Shaping a minibinder for the phosphocarrier protein HPr

The starting design is a helical minibinder of 91 residues that rests its fourth helix against the phosphocarrier protein HPr from Planctomycetia, with support from helices 1 and 3. Every structure and binding outcome described here is a computer prediction, and none has been measured.

The target sequence: MKQTAPKYTKRVILTNEDGLHMRPATMIYECAAKFQSEVELEANGRVVGTHSVMELLLLAAIKGTVITVSAEGPDCEDAVNTIVDLISSEFPY

The starting binder: SDENVSPEFRRRIIRKLRRLAREAERMYKKGELDEEVIEEAREILRELEKEAPKAAEFLREALEEAAKHEPRQAGRILSAVAELLVWLLEQ

Here is the predicted structure of the unmutated complex.
Amino acid sequence: MKQTAPKYTKRVILTNEDGLHMRPATMIYECAAKFQSEVELEANGRVVGTHSVMELLLLAAIKGTVITVSAEGPDCEDAVNTIVDLISSEFPY
Amino acid sequence: SDENVSPEFRRRIIRKLRRLAREAERMYKKGELDEEVIEEAREILRELEKEAPKAAEFLREALEEAAKHEPRQAGRILSAVAELLVWLLEQ
Repeated sequence: MKQTAPKYTKRVILTNEDGLHMRPATMIYECAAKFQSEVELEANGRVVGTHSVMELLLLAAIKGTVITVSAEGPDCEDAVNTIVDLISSEFPY
Repeated sequence: SDENVSPEFRRRIIRKLRRLAREAERMYKKGELDEEVIEEAREILRELEKEAPKAAEFLREALEEAAKHEPRQAGRILSAVAELLVWLLEQ
């Protein structure tokens, strides 16, 4: 019998000067792919998944935008914390 | 591994997309609407619709989303998607 998967949510402020452009979106896509949980980002009234770089770009996030990072699944806390750390560290890789 | 387009079309459209990315980036930085940038994006869309319908769909979605936002965010969307399309067409 299946049960609802655990969920976890954190908010983070985008601080990098160029906002959520190609490289940051690609890094989020690649980072989220390492987890089993389904990750969503919400900003500017839009909710997007992490399986498409195109959808991430449509979030229209710029410096100062508050991004809500949510994940549902067995590793949801690790997924959210890792993505929040990526954003808060201004995409260092 | 993208759409099959002629080398001449590919070179020309990549040049236009790179220019769009730069112009949209300026719109992002200034935060002011530049209607010439929007018109250039629409012209590129019309060309893509003829030869590269998948790329066209991406740019169409970017233009539709840009219209919902202030010029700064519109510039972010258009510049970023233009860069994505250059990358896809170079593959």

Helix 4 runs from the target's loop residues Ala60 and Ile62 to a greasy patch formed by Met22, Met54 and Leu57. Helix 1 faces the target's acidic Glu17 and Asp18, while helix 3 passes its Arg46. Each mutant is compared with the template, the best design so far.

What happens on changing leucine 84 to isoleucine? The binder's Leu84, on helix 4, lies against the target's Met22 and Met54. Predicted binding is far weaker, and the mutant has no reliable placement on HPr. Since the two side chains are equally large and similarly greasy, shape is the likely problem: isoleucine branches right beside the backbone.

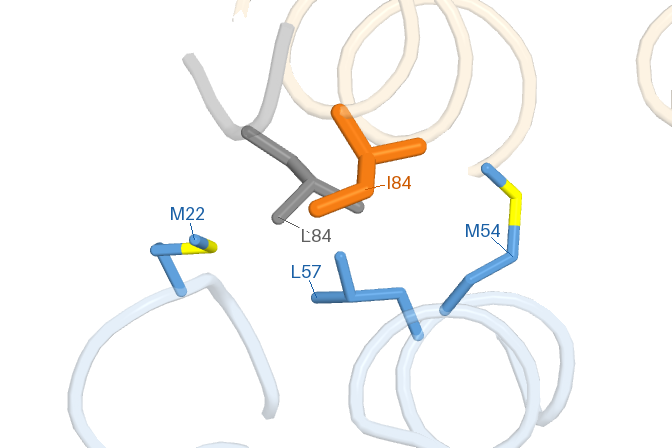
Leucine 84 to isoleucine, with the old side chain in gray, the new one in orange and the target's Met22, Met54 and Leu57 in blue. The close-ups each come from a single predicted structure, whose polar contacts are dashed; the description keeps to bonds found in a majority of the models.

What about leucine 84 to phenylalanine, facing the same methionines? This is predicted to boost binding, and the mutant becomes the template. Phe84 keeps those contacts and also reaches the target's Val53 and Leu57, so in this setting the ring seems to cover the patch more fully.

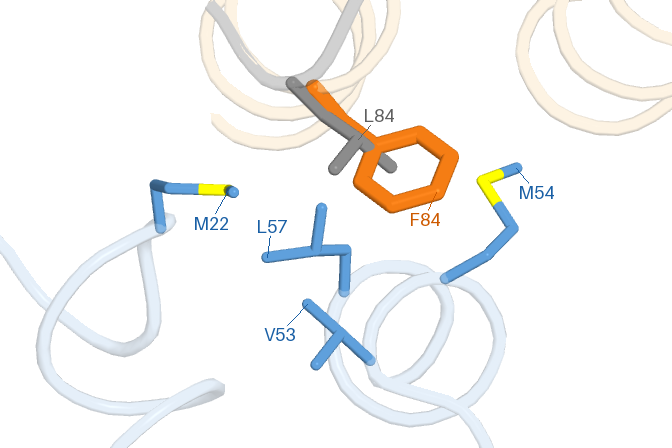
Leucine 84 to phenylalanine, with the target's Met22, Val53, Met54 and Leu57.

How does helix 4 take glutamine 73 to phenylalanine plus alanine 80 to leucine? Gln73 touches the target's Ala60 and Ile62, and Ala80 meets its Leu57. The pair is predicted to diminish binding greatly, leaving no dependable complex. Leucine may be too bulky for position 80, though either mutation could be responsible.

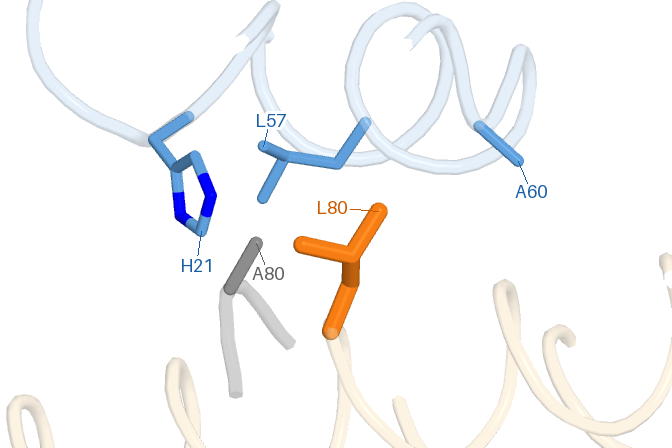
Alanine 80 to leucine, with the target's His21, Leu57 and Ala60.

What comes of glutamate 65 to arginine with arginine 72 to tyrosine? Glu65 on helix 3 forms a salt bridge with the target's Arg46, while Arg72 on helix 4 leans on its Ile62. Predicted binding is much weaker, and the binder's position becomes uncertain. Putting a positive charge opposite Arg46 is a plausible cause, but the tyrosine's part cannot be separated out.

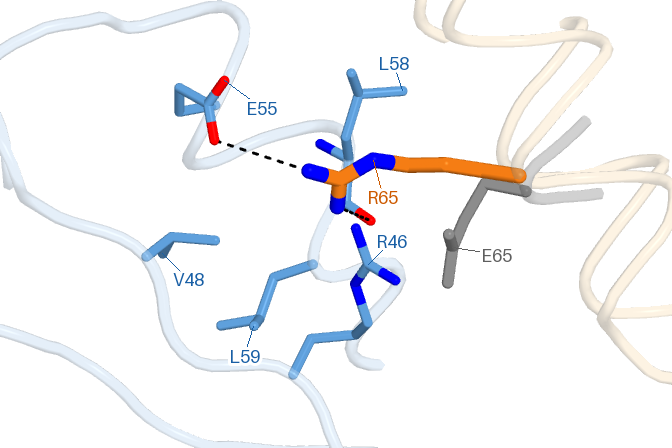
Glutamate 65 to arginine, with the target's Arg46, Val48, Glu55, Leu58 and Leu59.

And glutamate 25 to tyrosine, together with phenylalanine 58 to aspartate? Glu25 on helix 1 sits near the target's Asp18, also negative, and Phe58 on helix 3 touches its Met54. Predicted binding is stronger, so both mutations enter the template. Tyr25 rests against Asp18 and hydrogen bonds to it, while Asp58 still touches Met54. Trading repulsion for a hydrogen bond could explain the gain, although neither mutation is tested alone.

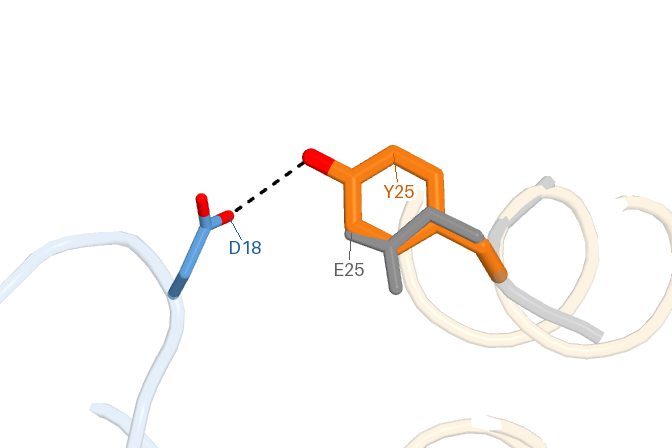
Glutamate 25 to tyrosine, beside the target's Asp18.

What does tyrosine 28 to glycine do? Tyr28, on helix 1, hydrogen bonds to the backbone of the target's Glu17 and lies against Asp18 and Ile62. The mutation is predicted to diminish binding sharply. Gly28 makes no lasting contact, and a new salt bridge from the binder's Arg76 to Asp18 does not make up the difference. The lost tyrosine contacts probably matter, and glycine may also loosen the helix.

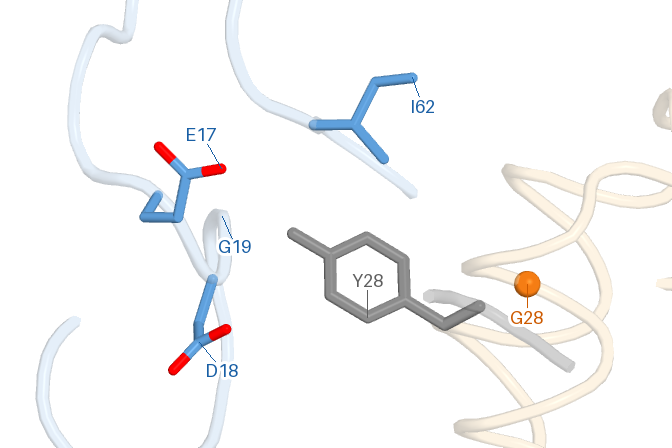
Tyrosine 28 to glycine, with the target's Glu17, Asp18, Gly19 and Ile62.

How does glutamate 65 to aspartate fare? The template's Glu65 is paired with the target's Arg46. Predicted binding is far weaker, with no trustworthy bound arrangement. The charge is unchanged but the side chain is one carbon shorter, which suggests that the salt bridge depends on reach. Aspartate is also less comfortable in a helix.

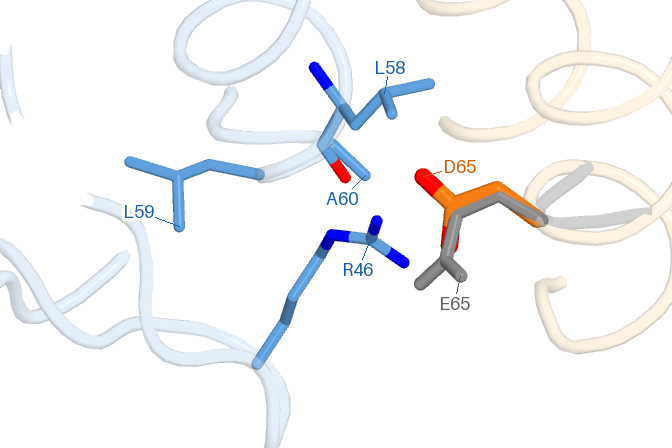
Glutamate 65 to aspartate, overlaid on the template's pose, with the target's Arg46, Leu58, Leu59 and Ala60.

What follows from tyrosine 28 to lysine and alanine 80 to glycine? Tyr28 engages the target's Glu17, Asp18 and Ile62, and Ala80 now touches its His21 and Leu57. Together they are predicted to diminish binding severely, and the binder cannot be placed with confidence. Lysine's charge suits an acidic loop, but it may be no substitute for the ring. The glycine's share is unclear from this mutant.

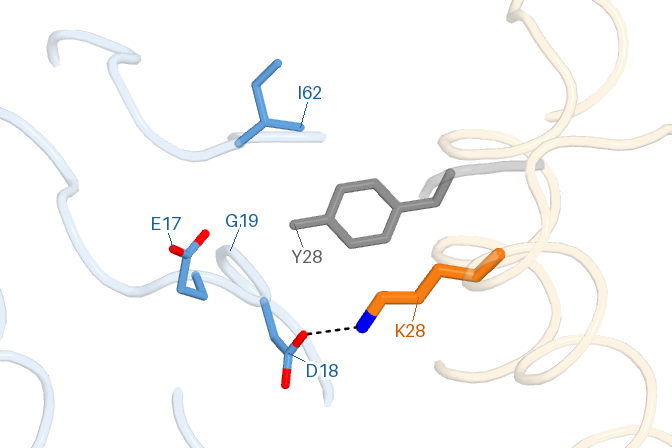
Tyrosine 28 to lysine, with the target's Glu17, Asp18, Gly19 and Ile62.

What of aspartate 58 to glutamate with phenylalanine 84 to leucine? Both old residues touch the target's Met54, and Phe84 also meets Met22, Val53 and Leu57. Predicted binding is much weaker, and no clear docking emerges. Undoing the earlier gain at position 84 may contribute, as may the longer acid beside a greasy patch.

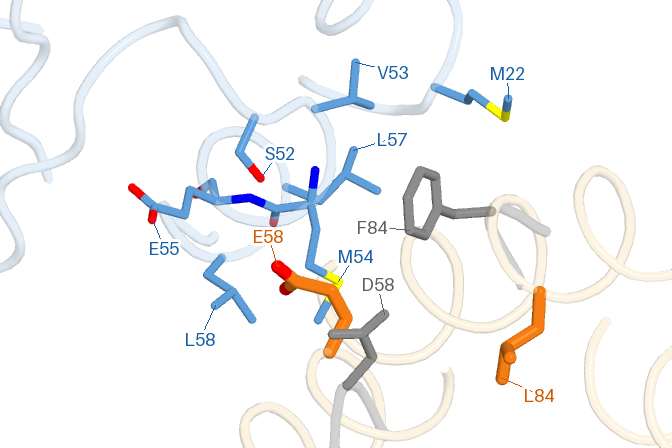
Phenylalanine 84 to leucine and aspartate 58 to glutamate, overlaid on the template's pose, with target residues including Met22, Val53, Met54 and Leu57.

How about lysine 29 to alanine plus arginine 72 to tyrosine? In this template, Lys29 on helix 1 makes a salt bridge with the target's Glu17, and Arg72 touches its Ile62. The result is far weaker predicted binding and an unresolved pose. Both mutations remove positive charge, which may reduce attraction to the target's acidic loop.

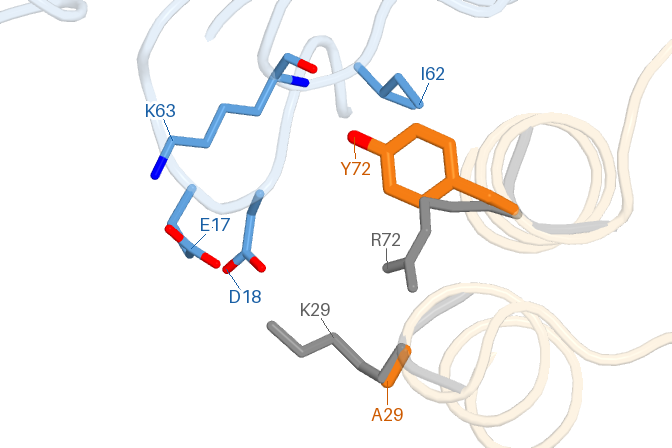
Lysine 29 to alanine and arginine 72 to tyrosine, overlaid on the template's pose, with the target's Glu17, Asp18, Ile62 and Lys63.

What is the effect of glutamine 73 to tyrosine with phenylalanine 84 to histidine? Gln73 here hydrogen bonds to the target's Asn44 and touches Ile62, while Phe84 covers the greasy patch. Predicted binding is weaker. Tyr73 lies against Asn44, Ala60 and Ile62 without the hydrogen bond, and His84 keeps phenylalanine's neighbors. Elsewhere, the binder's Leu85 picks up the target's Met54, and the binder's His69 leaves Ala60. The missing bond or a more polar ring in oily surroundings could be the cost.

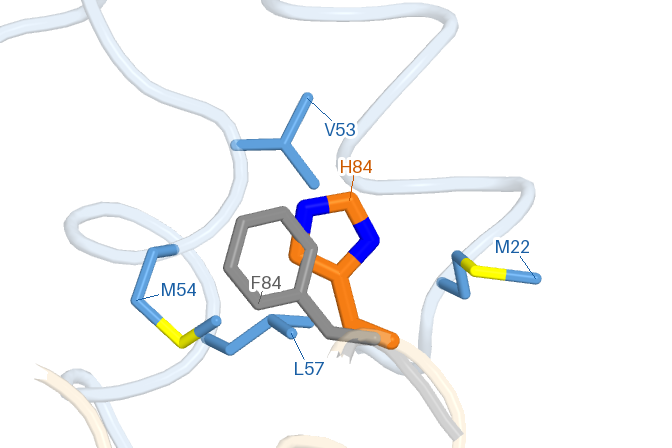
Phenylalanine 84 to histidine, with the target's Met22, Val53, Met54 and Leu57.

What does alanine 80 to methionine bring? Ala80 sits against the target's His21 and Leu57. This single mutation is predicted to diminish binding greatly. Met80 retains only His21, and the effects spread: the binder's Tyr25 loses its hold on Asp18, and Tyr28 its hydrogen bond to Glu17. Meanwhile the binder's Glu65 gains the target's Leu58, and Arg76 bonds to the target backbone at Ala60 and Ala61. The long side chain seems to lever the binder out of position.

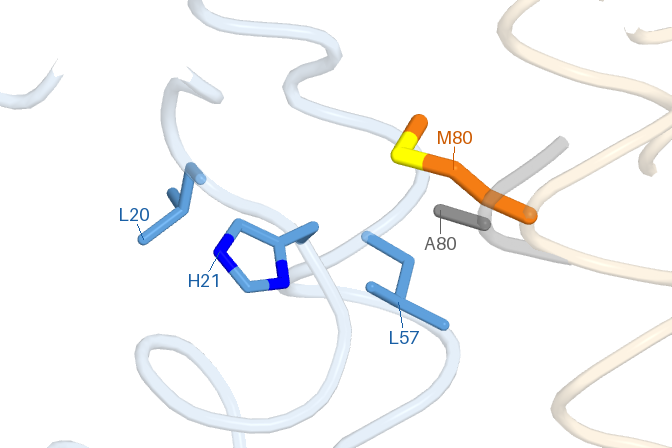
Alanine 80 to methionine, with the target's Leu20, His21 and Leu57.

And aspartate 58 to tryptophan with isoleucine 77 to valine? Asp58 touches the target's Met54, and Ile77 on helix 4 its Ala60. Predicted binding is essentially unchanged, so the template stays. Trp58 spreads over the target's Met54, Glu55 and Leu58, and Val77 meets Leu58 and Ala60. Again the binder's Leu85 gains Met54 while its His69 loses Ala60. The contacts do not explain why wider coverage brings no benefit.

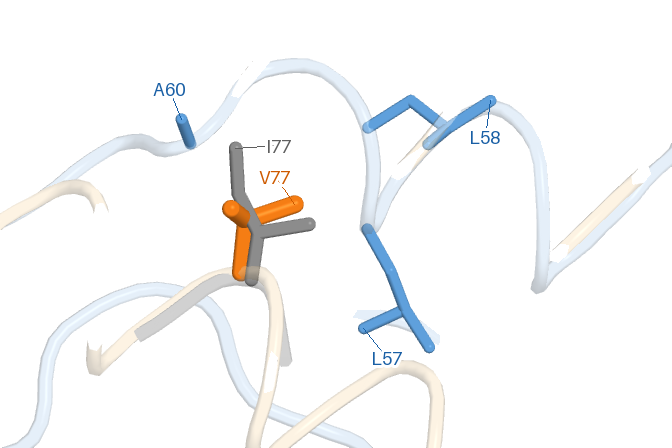
Isoleucine 77 to valine, with the target's Leu57, Leu58 and Ala60.

What happens with arginine 15 to glutamate and alanine 80 to glycine? Arg15 on helix 1 has no persistent contact with HPr, whereas Ala80 meets the target's His21 and Leu57. The pair is predicted to boost binding, and this mutant becomes the template. Glu15 also stays clear of the target, and Gly80 only grazes Leu57. Glycine might let the helix settle closer, or Glu15 might help through overall charge, but the contacts do not decide it.

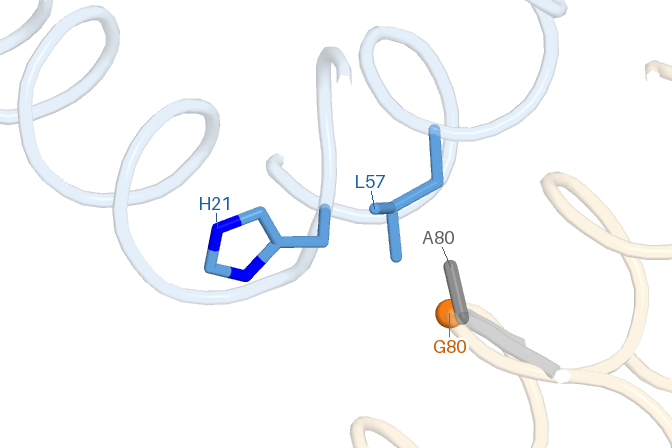
Alanine 80 to glycine, with the target's His21 and Leu57.

How does the new template respond to tyrosine 28 to lysine plus histidine 69 to tryptophan? Tyr28 still holds the target's Glu17, Asp18 and Ile62, and His69, in a binder loop, touches the target's Asn44 and Ala60. Predicted binding is far weaker, without a convincing bound structure. Tryptophan may crowd its site, but every mutant lacking Tyr28 has fared badly, which points toward the lost tyrosine.

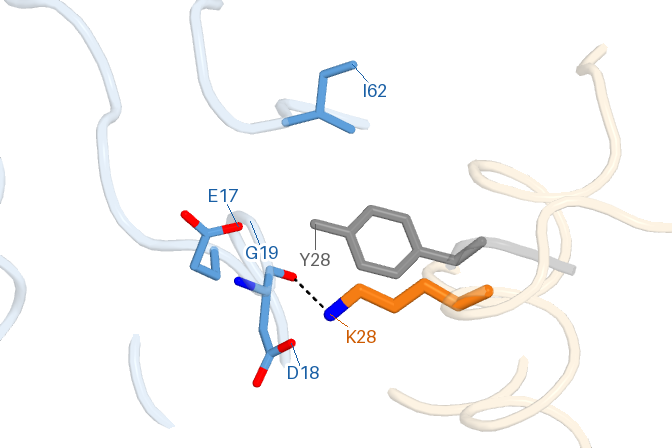
Tyrosine 28 to lysine, beside the target's Glu17, Asp18, Gly19 and Ile62.

What about lysine 29 to methionine? Lys29 now forms salt bridges with the target's Glu17 and Asp18. The mutation is predicted to diminish binding, and Met29 finds no stable partner on HPr. Methionine is nearly as long as lysine but neutral, so charge is probably what this position contributes.

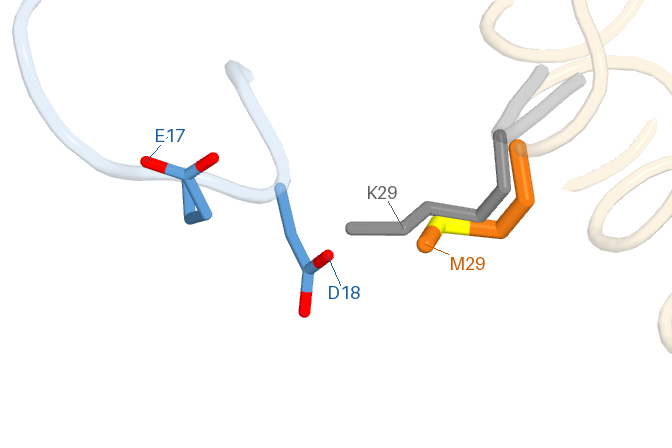
Lysine 29 to methionine, with the target's Glu17 and Asp18.

What results from arginine 76 to leucine with phenylalanine 84 to leucine? Arg76 on helix 4 hydrogen bonds to the backbone of the target's Asp18 and touches Gly19, His21 and Ile62, while Phe84 occupies the greasy patch. Predicted binding holds about level, and the template is kept. Leu76 meets the target's His21 and Ala60, and Leu84 now reaches everything the ring did. The binder's Gln73 switches its hydrogen bond from Asn44 to the Ala60 backbone, its Glu83 gains Met22, and its Glu65 no longer rests against Arg46. Apparently leucine can serve at position 84 when the surrounding interface adjusts.

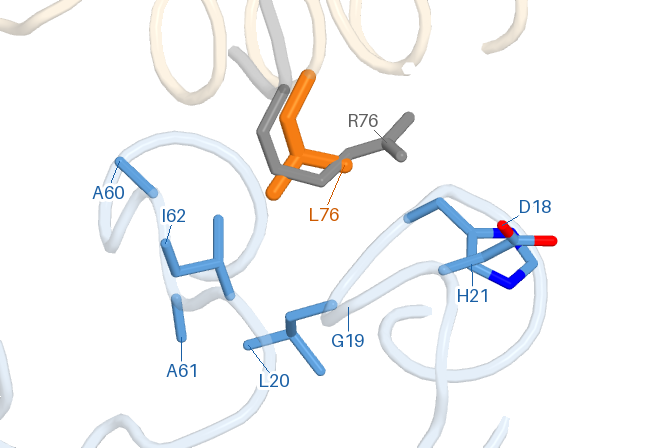
Arginine 76 to leucine, with target residues including Asp18, Gly19, His21, Ala60 and Ile62.

How do glutamine 73 to asparagine and valine 81 to methionine fare? Gln73 hydrogen bonds to the target's Asn44 and touches Ala60 and Ile62, and Val81, also on helix 4, meets the target's Met54. Predicted binding is weaker. Asn73 bonds to the Ala60 backbone instead and keeps Ile62, while Met81 stays on Met54. Asparagine may be too short to reach Asn44, or methionine may fit less neatly than valine.

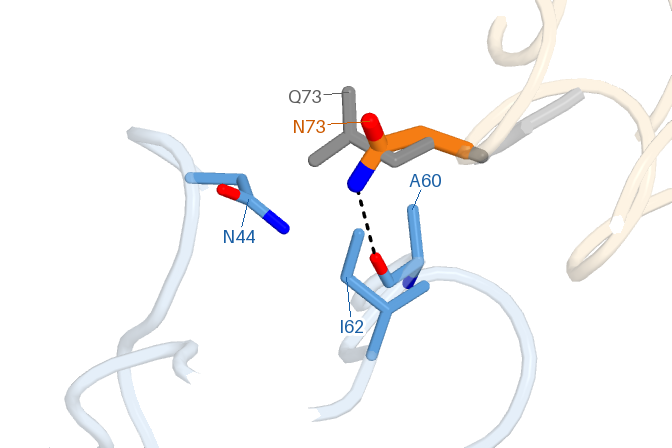
Glutamine 73 to asparagine, with the target's Asn44, Ala60 and Ile62.

The best design overall carries arginine 15 to glutamate, glutamate 25 to tyrosine, phenylalanine 58 to aspartate, alanine 80 to glycine and leucine 84 to phenylalanine. Its predicted binding is far stronger than the starting design's, and its interface is modelled with confidence.

Its sequence: SDENVSPEFRRRIIEKLRRLAREAYRMYKKGELDEEVIEEAREILRELEKEAPKAAEDLREALEEAAKHEPRQAGRILSGVAEFLVWLLEQ

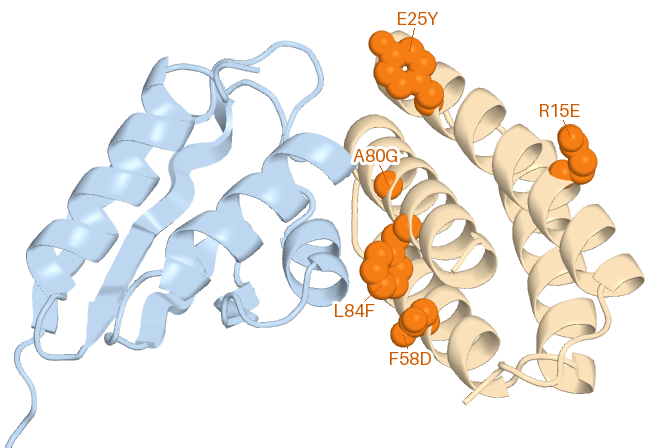
The whole final complex, with the target in pale blue, the binder in pale orange and the side chains that differ from the start as orange spheres.

The predictions favor a binder that covers HPr's Met22, Val53, Met54 and Leu57 with a hydrophobic side chain at position 84. Phenylalanine does this well, leucine depends on its setting, and isoleucine is best avoided. Nearby position 80 should stay small, as glycine or alanine, whereas position 58 appears to accept quite different side chains.

At the target's acidic Glu17 and Asp18, they favor tyrosine at binder position 28 and a positive charge at 29, with tyrosine probably preferable to an acid at 25. Opposite the target's Arg46, position 65 does best as glutamate, without shortening or charge reversal. Keeping the binder's Arg72 and Gln73 near the target's Ile62 and Asn44 also looks prudent, though that evidence comes only from paired mutations. Throughout, matching shape, reach and charge does more for predicted binding than simply adding bulk.